The binder in this study covers a mostly helical face of a Staphylococcus carboxymuconolactone decarboxylase-like domain-containing protein, where hydrophobic side chains lie among charged and polar ones. It is a nanobody, and both chains are numbered sequentially rather than by an antibody scheme.

Target: MKNLINNFPEIANTFFSMTNNIQKCSAYSEKQNELILIGIFASHGYERGLKTHVIRALNLGADKDEIYSSIVLGLPVVGIVNINSSLDIAKEIITENEKL

Starting nanobody: DVQLVESGGGLVQPGGSLRLSCAASGRPISLIDNGWFRQAPGKAREFVVAISWDGDTFDAVSLEGRFTISRDNAKNTVYLQINSLRPEDTAVYYCASLLKPNPFLLPLEEYYDYWGQGTLVTVSS

The predicted pose of the binder on its target:
């Protein structure tokens, strides 16, 4: 994201505006949006995006069971590889959050 | 809730250097975005530099790289190194935390959730 912001600032701003408007139009709470996005990023194996949305969910009060459920719900469609990898990534972030 | 306490401000000579500290509590700094802002007398508060949760740094282009952010996750502390100090750097420096990590929001003070009380840096003229 830093390279996109630095080298293509108008494209980056348009992307941010689109994502911001999607969030504003959502029928779900801010926490619920993050839990849905966790499932989407886990399904695609997008590690950096998954970490970001797990962090946001935790900071919005999501517990570990909610985060794990968001990931596991995709298993029948996505398959074990991305789901298992995503559970490992989420556990790492949740463990860091529990240190304080 | 995140609590932020700045320290390390003071009087410095032009051309000198100073390191500010921001002690955080309530959340690990490895899981939030942190930024430094400053407010000179009679001016609006302005963005200086930020560090994302994953360690990437973002600085204001107008400050010519004289301001470096770093952190020590074990101490839950964010630092601001200010080099080649100029009289126009005289300001109250504020540490702030963004709980919803987002690189597009780092320069935008209105999106930061928690703020320290600030520490004064005075550069003699």
């Amino acid at each position: 994201m830093k390279n996109l912001i630095n080298n293509f600032p108008e494209i980056a701003n348009t992307f941010f505006s689109m994502t911001n408007n999607i969030q504003k139009c959502s029928a779900y709470s801010e926490k619920q949006n993050e839990l849905i996005l966790i499932g989407i990023f886990a399904s695609h194996g997008y590690e950096r995006g998954l970490k970001t949305h797990v962090i946001r969910a935790l900071n919005l009060g999501a517990d570990k069971d909610e985060i794990y459920s968001s990931i596991v719900l995709g298993l029948p469609v996505v398959g074990i590889v991305n789901i298992n990898s995503s559970l490992d990534i989420a556990k790492e972030i949740i463990t860091e959050n529990e240190k304080l | 809730d995140v609590q932020l306490v700045e320290s390390g401000g003071g009087l410095v000579q032009p051309g000198g250097s100073l390191r500010l500290s921001c002690a955080a509590s309530g959340r690990p700094i490895s899981l939030i975005d942190n930024g430094w802002f400053r407010q000179a007398p009679g001016k609006a508060r302005e963005f200086v530099v930020a560090i994302s949760w994953d360690g990437d740094t973002f600085d204001a282009v107008s400050l010519e790289g004289r301001f470096t952010i770093s952190r020590d996750n074990a101490k839950n502390t964010v630092y601001l190194q200010i080099n080649s100090l100029r009289p126009e750097d005289t300001a109250v420096y504020y540490c702030a935390s963004l709980l919803k990590p987002n690189p597009f929001l780092l320069p935008l003070e209105e999106y930061y959730d928690y703020w320290g009380q600030g520490t004064l840096v005075t550069v003699s003229s």

Nothing here is measured in a lab: the structures are modelled, and each effect is called from a computed interface score. Every variant is built on the best design so far, the incumbent, and compared with it.

## L31D and L105I

What happens with L31D and L105I? The binder's L31, in CDR1, rests against target I55, I93, E96 and N97, while L105, in CDR3, lies on target F16. The variant is expected to be a much weaker binder. It has no reliable pose, possibly because aspartate brings negative charge beside two isoleucines and a glutamate.

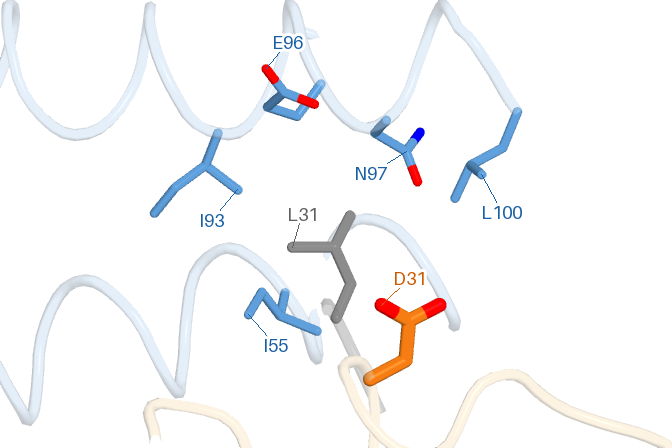
L31D near target I55, I93, E96 and N97, with the old side chain gray, the new one orange and target residues blue, as in all close-ups. Throughout, dashed lines are the polar contacts of just the one model drawn; the discussion ignores those that don't recur across predictions.

## Edits across three loops

How do P28D, L31V, D54N and P101K fare together? P28 touches target L100, L31 sits by target I55, and D54, in CDR2, forms a salt bridge with target R48. P101 contacts target I55 and hydrogen-bonds through its backbone to target R56. The set is predicted to be strongly deleterious. No dependable pose emerges, though losing an acid and adding a lysine near target arginines could both matter.

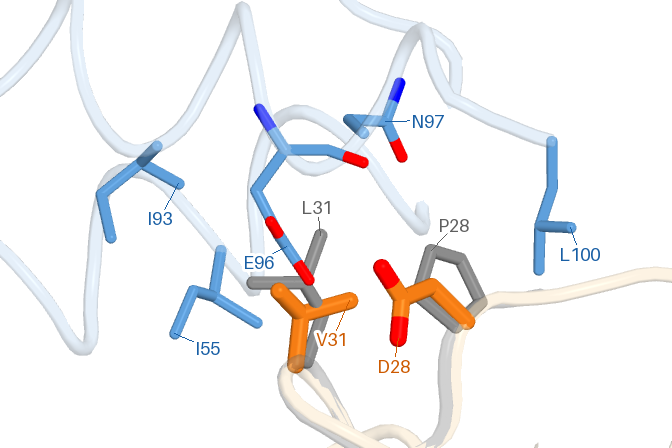
L31V and P28D laid onto the earlier pose, near target I55, I93 and L100.

## D56R and N102H

What about D56R and N102H? D56 only grazes target K2 and R48, and N102 brushes target F16 and R56. The pair is inferior by the score. Its placement is uncertain; the new arginine may be repelled by its basic neighbors.

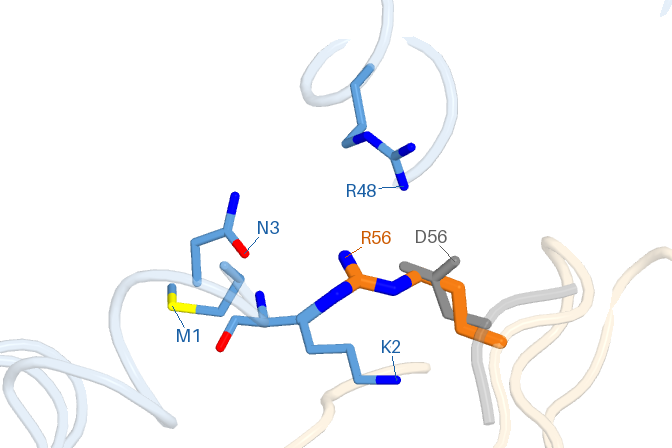
D56R near target K2 and R48.

## Histidine at 31, with company

Where do L31H, D54E, P103F and F104V lead? Besides L31's packing and D54's salt bridge, they alter P103, on target M1 and I5, and F104, on those two plus target A12, F15 and F16. The variant is predicted to bind far more weakly. With no trustworthy pose, the four effects cannot be separated.

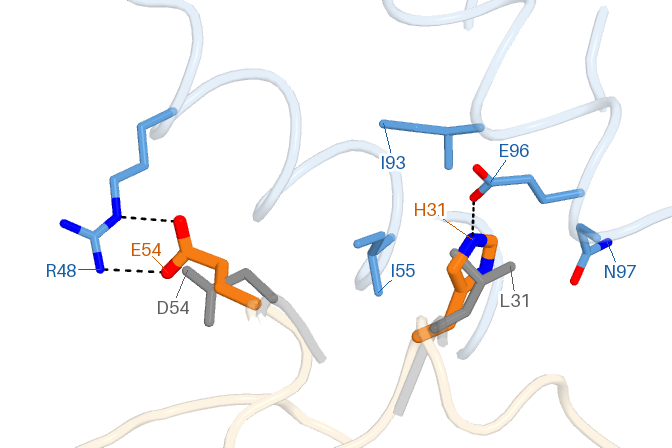
L31H and D54E near target R48, I55 and E96.

## F58D

What does F58D do to a CDR2 ring that leans on target K2? The edit is predicted to be neutral and is not kept. Aspartate makes no lasting target contact, while the binder's D54 adds packing against target R48. The ring appears dispensable.

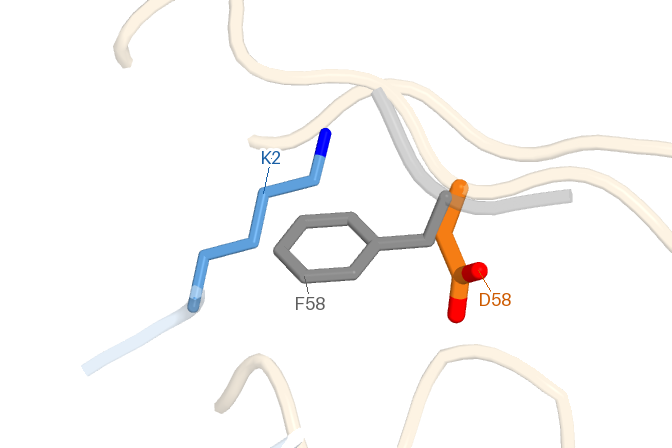
F58D beside target K2.

## Smaller side chains

What follows from L31A, D54P, K100T and F104N? L31 and F104 cover hydrophobic target patches, D54 pairs with target R48, and the binder's K100 with target E30. The combination is expected to hurt badly. The model finds no convincing pose, perhaps because two salt bridges and much nonpolar surface go at once.

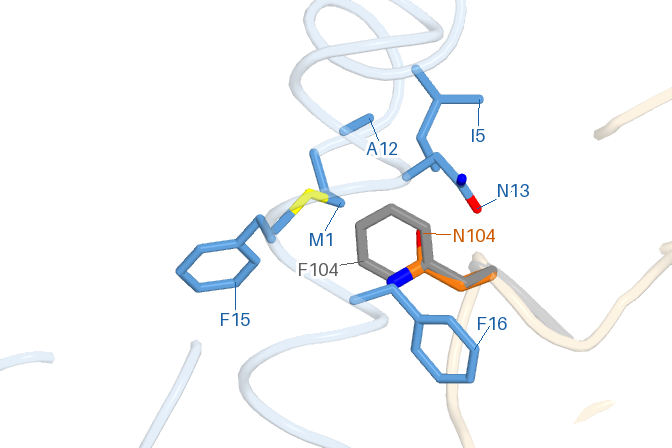
F104N laid onto the earlier pose, near target M1, I5, A12, F15 and F16.

## R27T and L99F

How does the binder take R27T and L99F? R27 skims target N59, N97 and L100, and L99 makes a backbone hydrogen bond to target N59. This variant is far inferior by the score. Its pose is unresolved, but both edits border N59, which may mean this region is sensitive to shape.

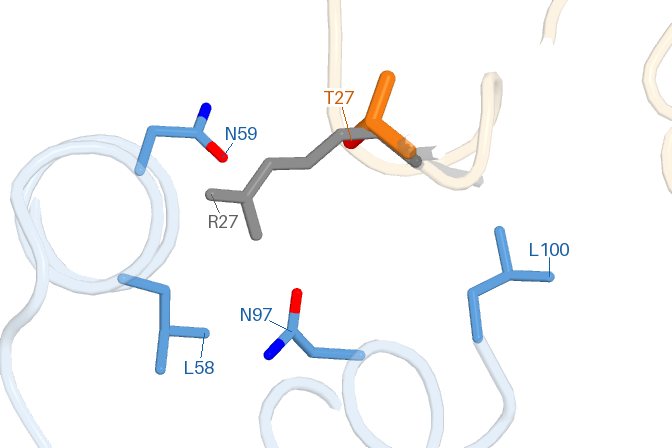
R27T near target N59, N97 and L100.

## CDR2 and the CDR3 tip

What comes of D56T, F58R, P103I and F104L? D56 and F58 lie by target K2, while P103 and F104 share target M1 and I5. The result is expected to be a weaker binder. No pose is well supported, though the extra positive charge near K2 is one suspect.

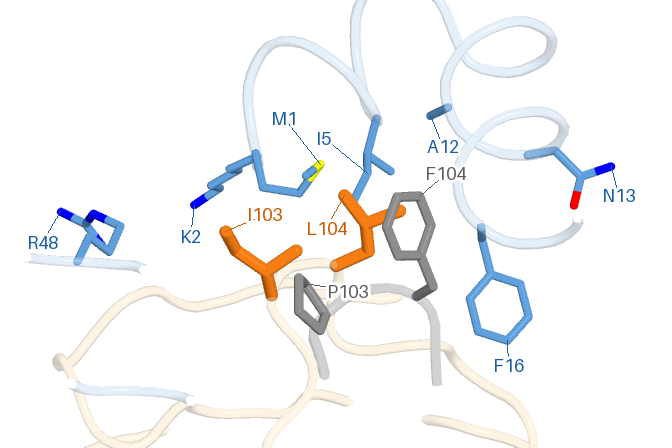
F104L and P103I laid onto the earlier pose, near target M1, I5 and F16.

## P101W and N102S

What is the effect of P101W and N102S? P101 meets target I55 and R56, and N102 scarcely reaches target F16 and R56. The pair is predicted to be highly deleterious. The binder cannot be placed with confidence; tryptophan may be too large for this spot.

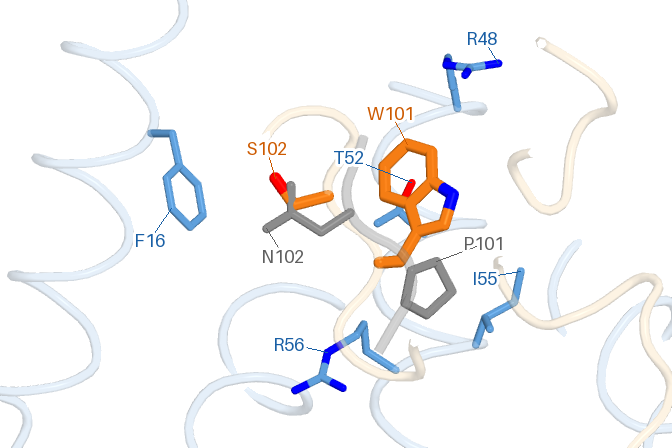
P101W and N102S near target T52, I55 and R56.

## L31Q

What does L31Q do alone, replacing the leucine against target I55, I93, E96 and N97? It is predicted to bind much more weakly. This single edit leaves no credible pose, suggesting that the site needs a nonpolar side chain. It may also help explain the earlier variants that changed L31.

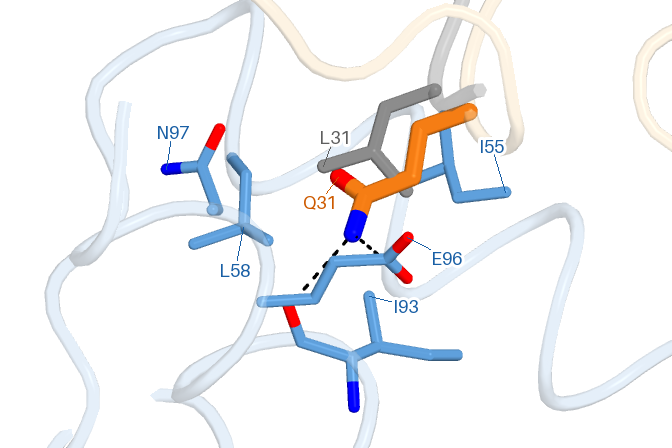
L31Q near target I55, I93, E96 and N97.

## P101V and N102D

How do P101V and N102D compare, at the proline on target I55 and the asparagine just touching target R56? The pair is expected to help and becomes the incumbent. V101 keeps the backbone bond to R56 and packs against both target residues, while D102 forms a salt bridge with R56. The binder's L99 gains packing on target N59, and K100 loses it on target E30. A compact hydrophobe next to an acid plausibly suits this surface, though neither edit is tested alone.

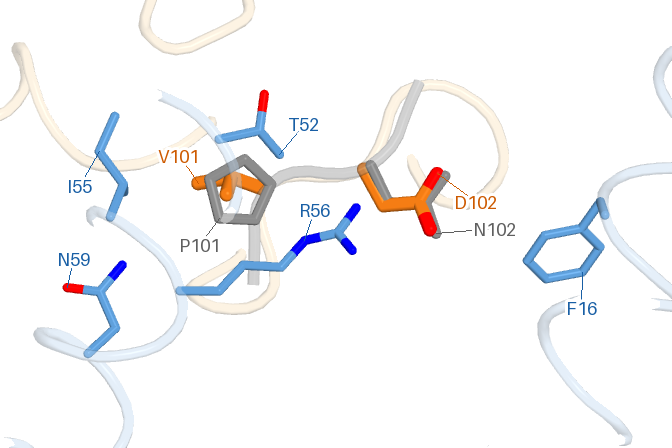
P101V and N102D near target T52, I55 and R56.

## I29V, F58Y, P103A and F104G

What happens when these four are combined? I29 has no regular target contact, F58 leans on target K2, P103 covers target M1 and I5, and F104 reaches those plus target A12 and F16. The variant is superior by the score, so all four carry forward.

V29 still makes no steady contact and Y58 stays on K2, but A103 and G104 hardly touch the target. The binder's S30, K100 and V101 gain packing on target E96, R56 and T52 respectively, while D102 loses its salt bridge. A smaller tip may let CDR3 settle differently, although no edit can be credited individually.

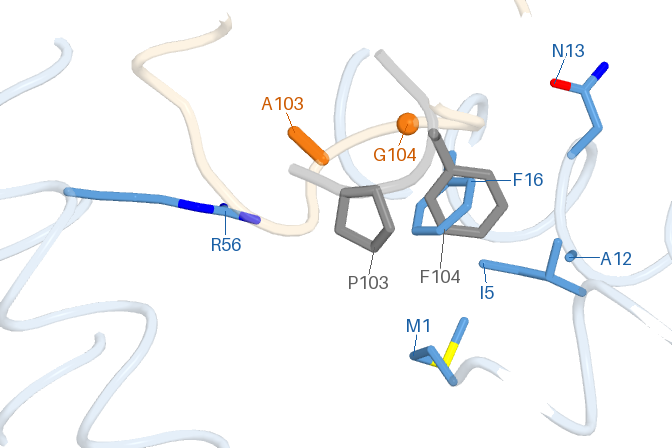
F104G and P103A near target M1, I5, A12 and F16.

## L105G

What about L105G, removing a leucine that now rests on target I5, N13 and F16? The variant is predicted to bind more tightly and takes over as incumbent. Glycine has no steady target contact. The recent packing of S30 and V101 on target E96 and T52 disappears, as does a hydrogen bond from the binder's Y111 to target N13. These losses do not explain the gain; added loop flexibility is one possibility.

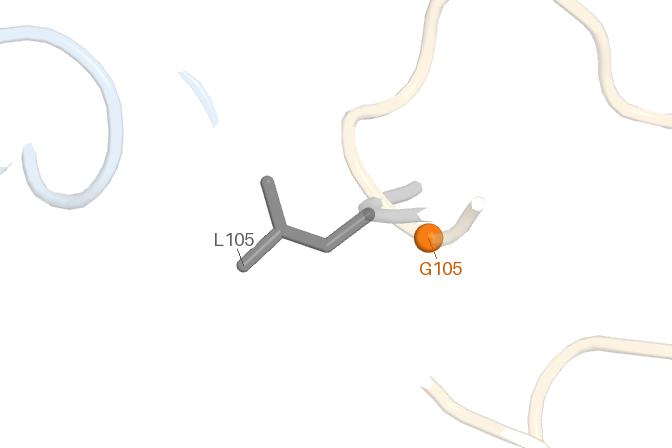
L105G with the old binder laid onto the new pose, and no target residue close enough to be drawn.

## Proline at 101, with company

How do I32T, D56E, K100R and V101P fare? I32 grazes target N59, and D56 rests on target K2. K100 now hydrogen-bonds to target N20 and Q23 and lies along target R56, while V101 meets target I55 and R56. The set is expected to hurt greatly. E56 gains a salt bridge to K2, P101 keeps valine's contacts and T32 drifts clear. R100 makes neither of lysine's hydrogen bonds, a possible cause of the drop.

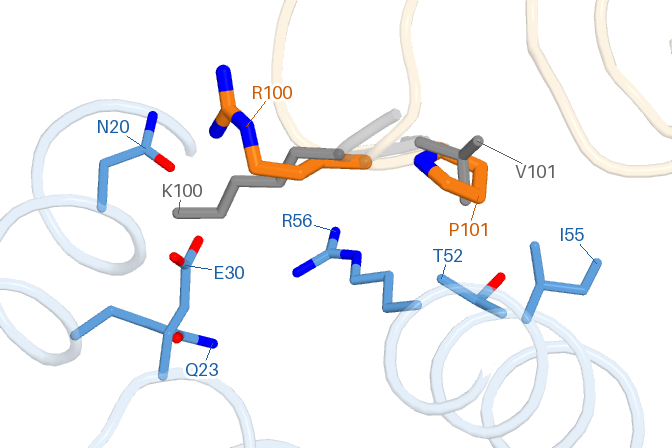
V101P and K100R near target N20, Q23, I55 and R56.

## P28G and L31P

What do P28G and L31P do to CDR1? P28 touches target L100, while L31 contacts target I55, E96 and N97 and bonds through its backbone to target N59. The pair is predicted to be severely deleterious. No reliable pose remains; relocating a proline may reshape the loop, besides removing the leucine.

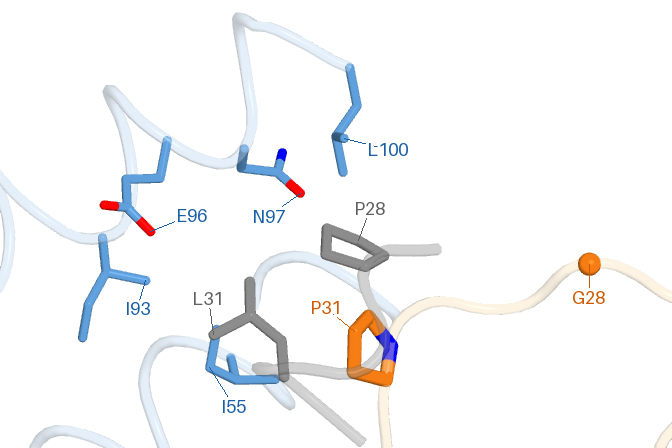
L31P and P28G near target I55, E96, N97 and L100.

## An aromatic ring at 31

Where do L31F, D54S, V101A and Y111F lead? L31 and V101 both meet target I55, D54 pairs with target R48, and Y111 brushes target N20. This is expected to be a far weaker binder. F31 reaches additional target residues, I93 and L100, and F111 still brushes N20. However, S54 loses the salt bridge, A101 loses its packing, and the binder's S30 loses its hydrogen bond to target E96. Those losses may outweigh the larger ring's contacts.

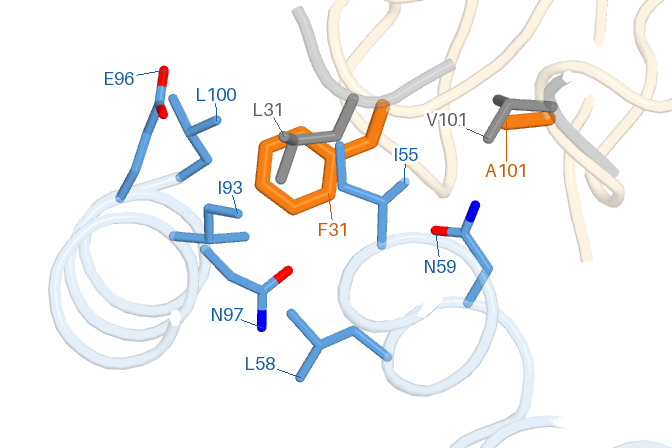
L31F and V101A near target I55, N59, I93 and L100.

## Polar contacts in two loops

What results from S30G, K100L, D102E and Y111R? S30 hydrogen-bonds to target E96 and K100 to target N20 and Q23, with Y111 just reaching N20. D102 now pairs with target R48 and bonds to target T52 and R56. The variant is markedly inferior by the score. E102 keeps the salt bridge and R111 remains peripheral, but side-chain hydrogen bonds vanish at 30, 100 and 102, which probably contributes.

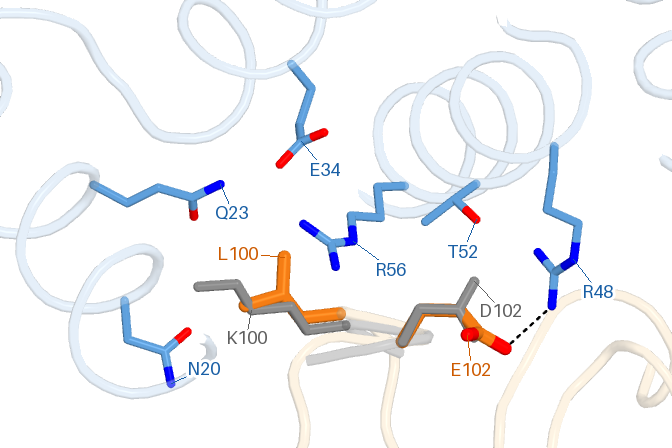
D102E and K100L near target N20, Q23, R48, T52 and R56.

## What this target wants

The best design carries I29V, F58Y, P101V, N102D, P103A, F104G and L105G. It has a confidently modelled interface and is predicted to bind far more tightly than the start.

Final nanobody: DVQLVESGGGLVQPGGSLRLSCAASGRPVSLIDNGWFRQAPGKAREFVVAISWDGDTYDAVSLEGRFTISRDNAKNTVYLQINSLRPEDTAVYYCASLLKVDAGGLPLEEYYDYWGQGTLVTVSS

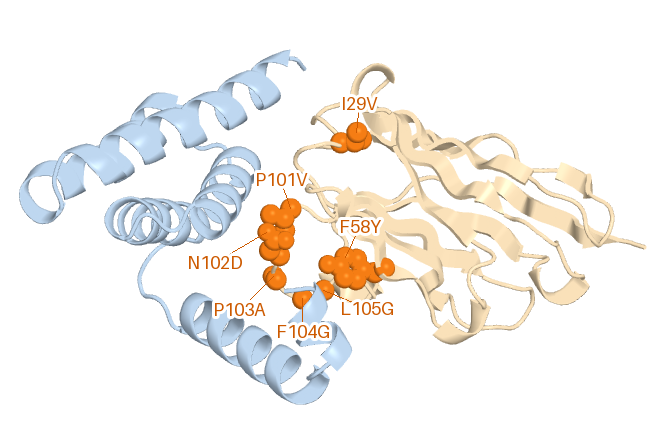
The final complex, with the target pale blue, the binder pale orange and side chains that differ from the start as orange spheres.

The predictions favor a hydrophobic core around target I55, formed by the binder's L31, W53 and V101. Leucine at 31 has the most direct support, while W53 is never varied. Around that core they favor aspartates at binder positions 54 and 102 facing target R48, lysine at 100 for target N20 and Q23, and serine at 30 for target E96, although this evidence comes from combined edits. The binder's R27 bonds to target N59 and N97, and the backbones of 31, 99, 101 and 102 hold target N59 and R56.

At binder positions 103 to 105, the predictions favor alanine and glycines over extensive hydrophobic packing, and 58 appears tolerant. They argue against a polar residue at 31 and, less firmly, against a large one at 101 or added positive charge near target K2 and R48.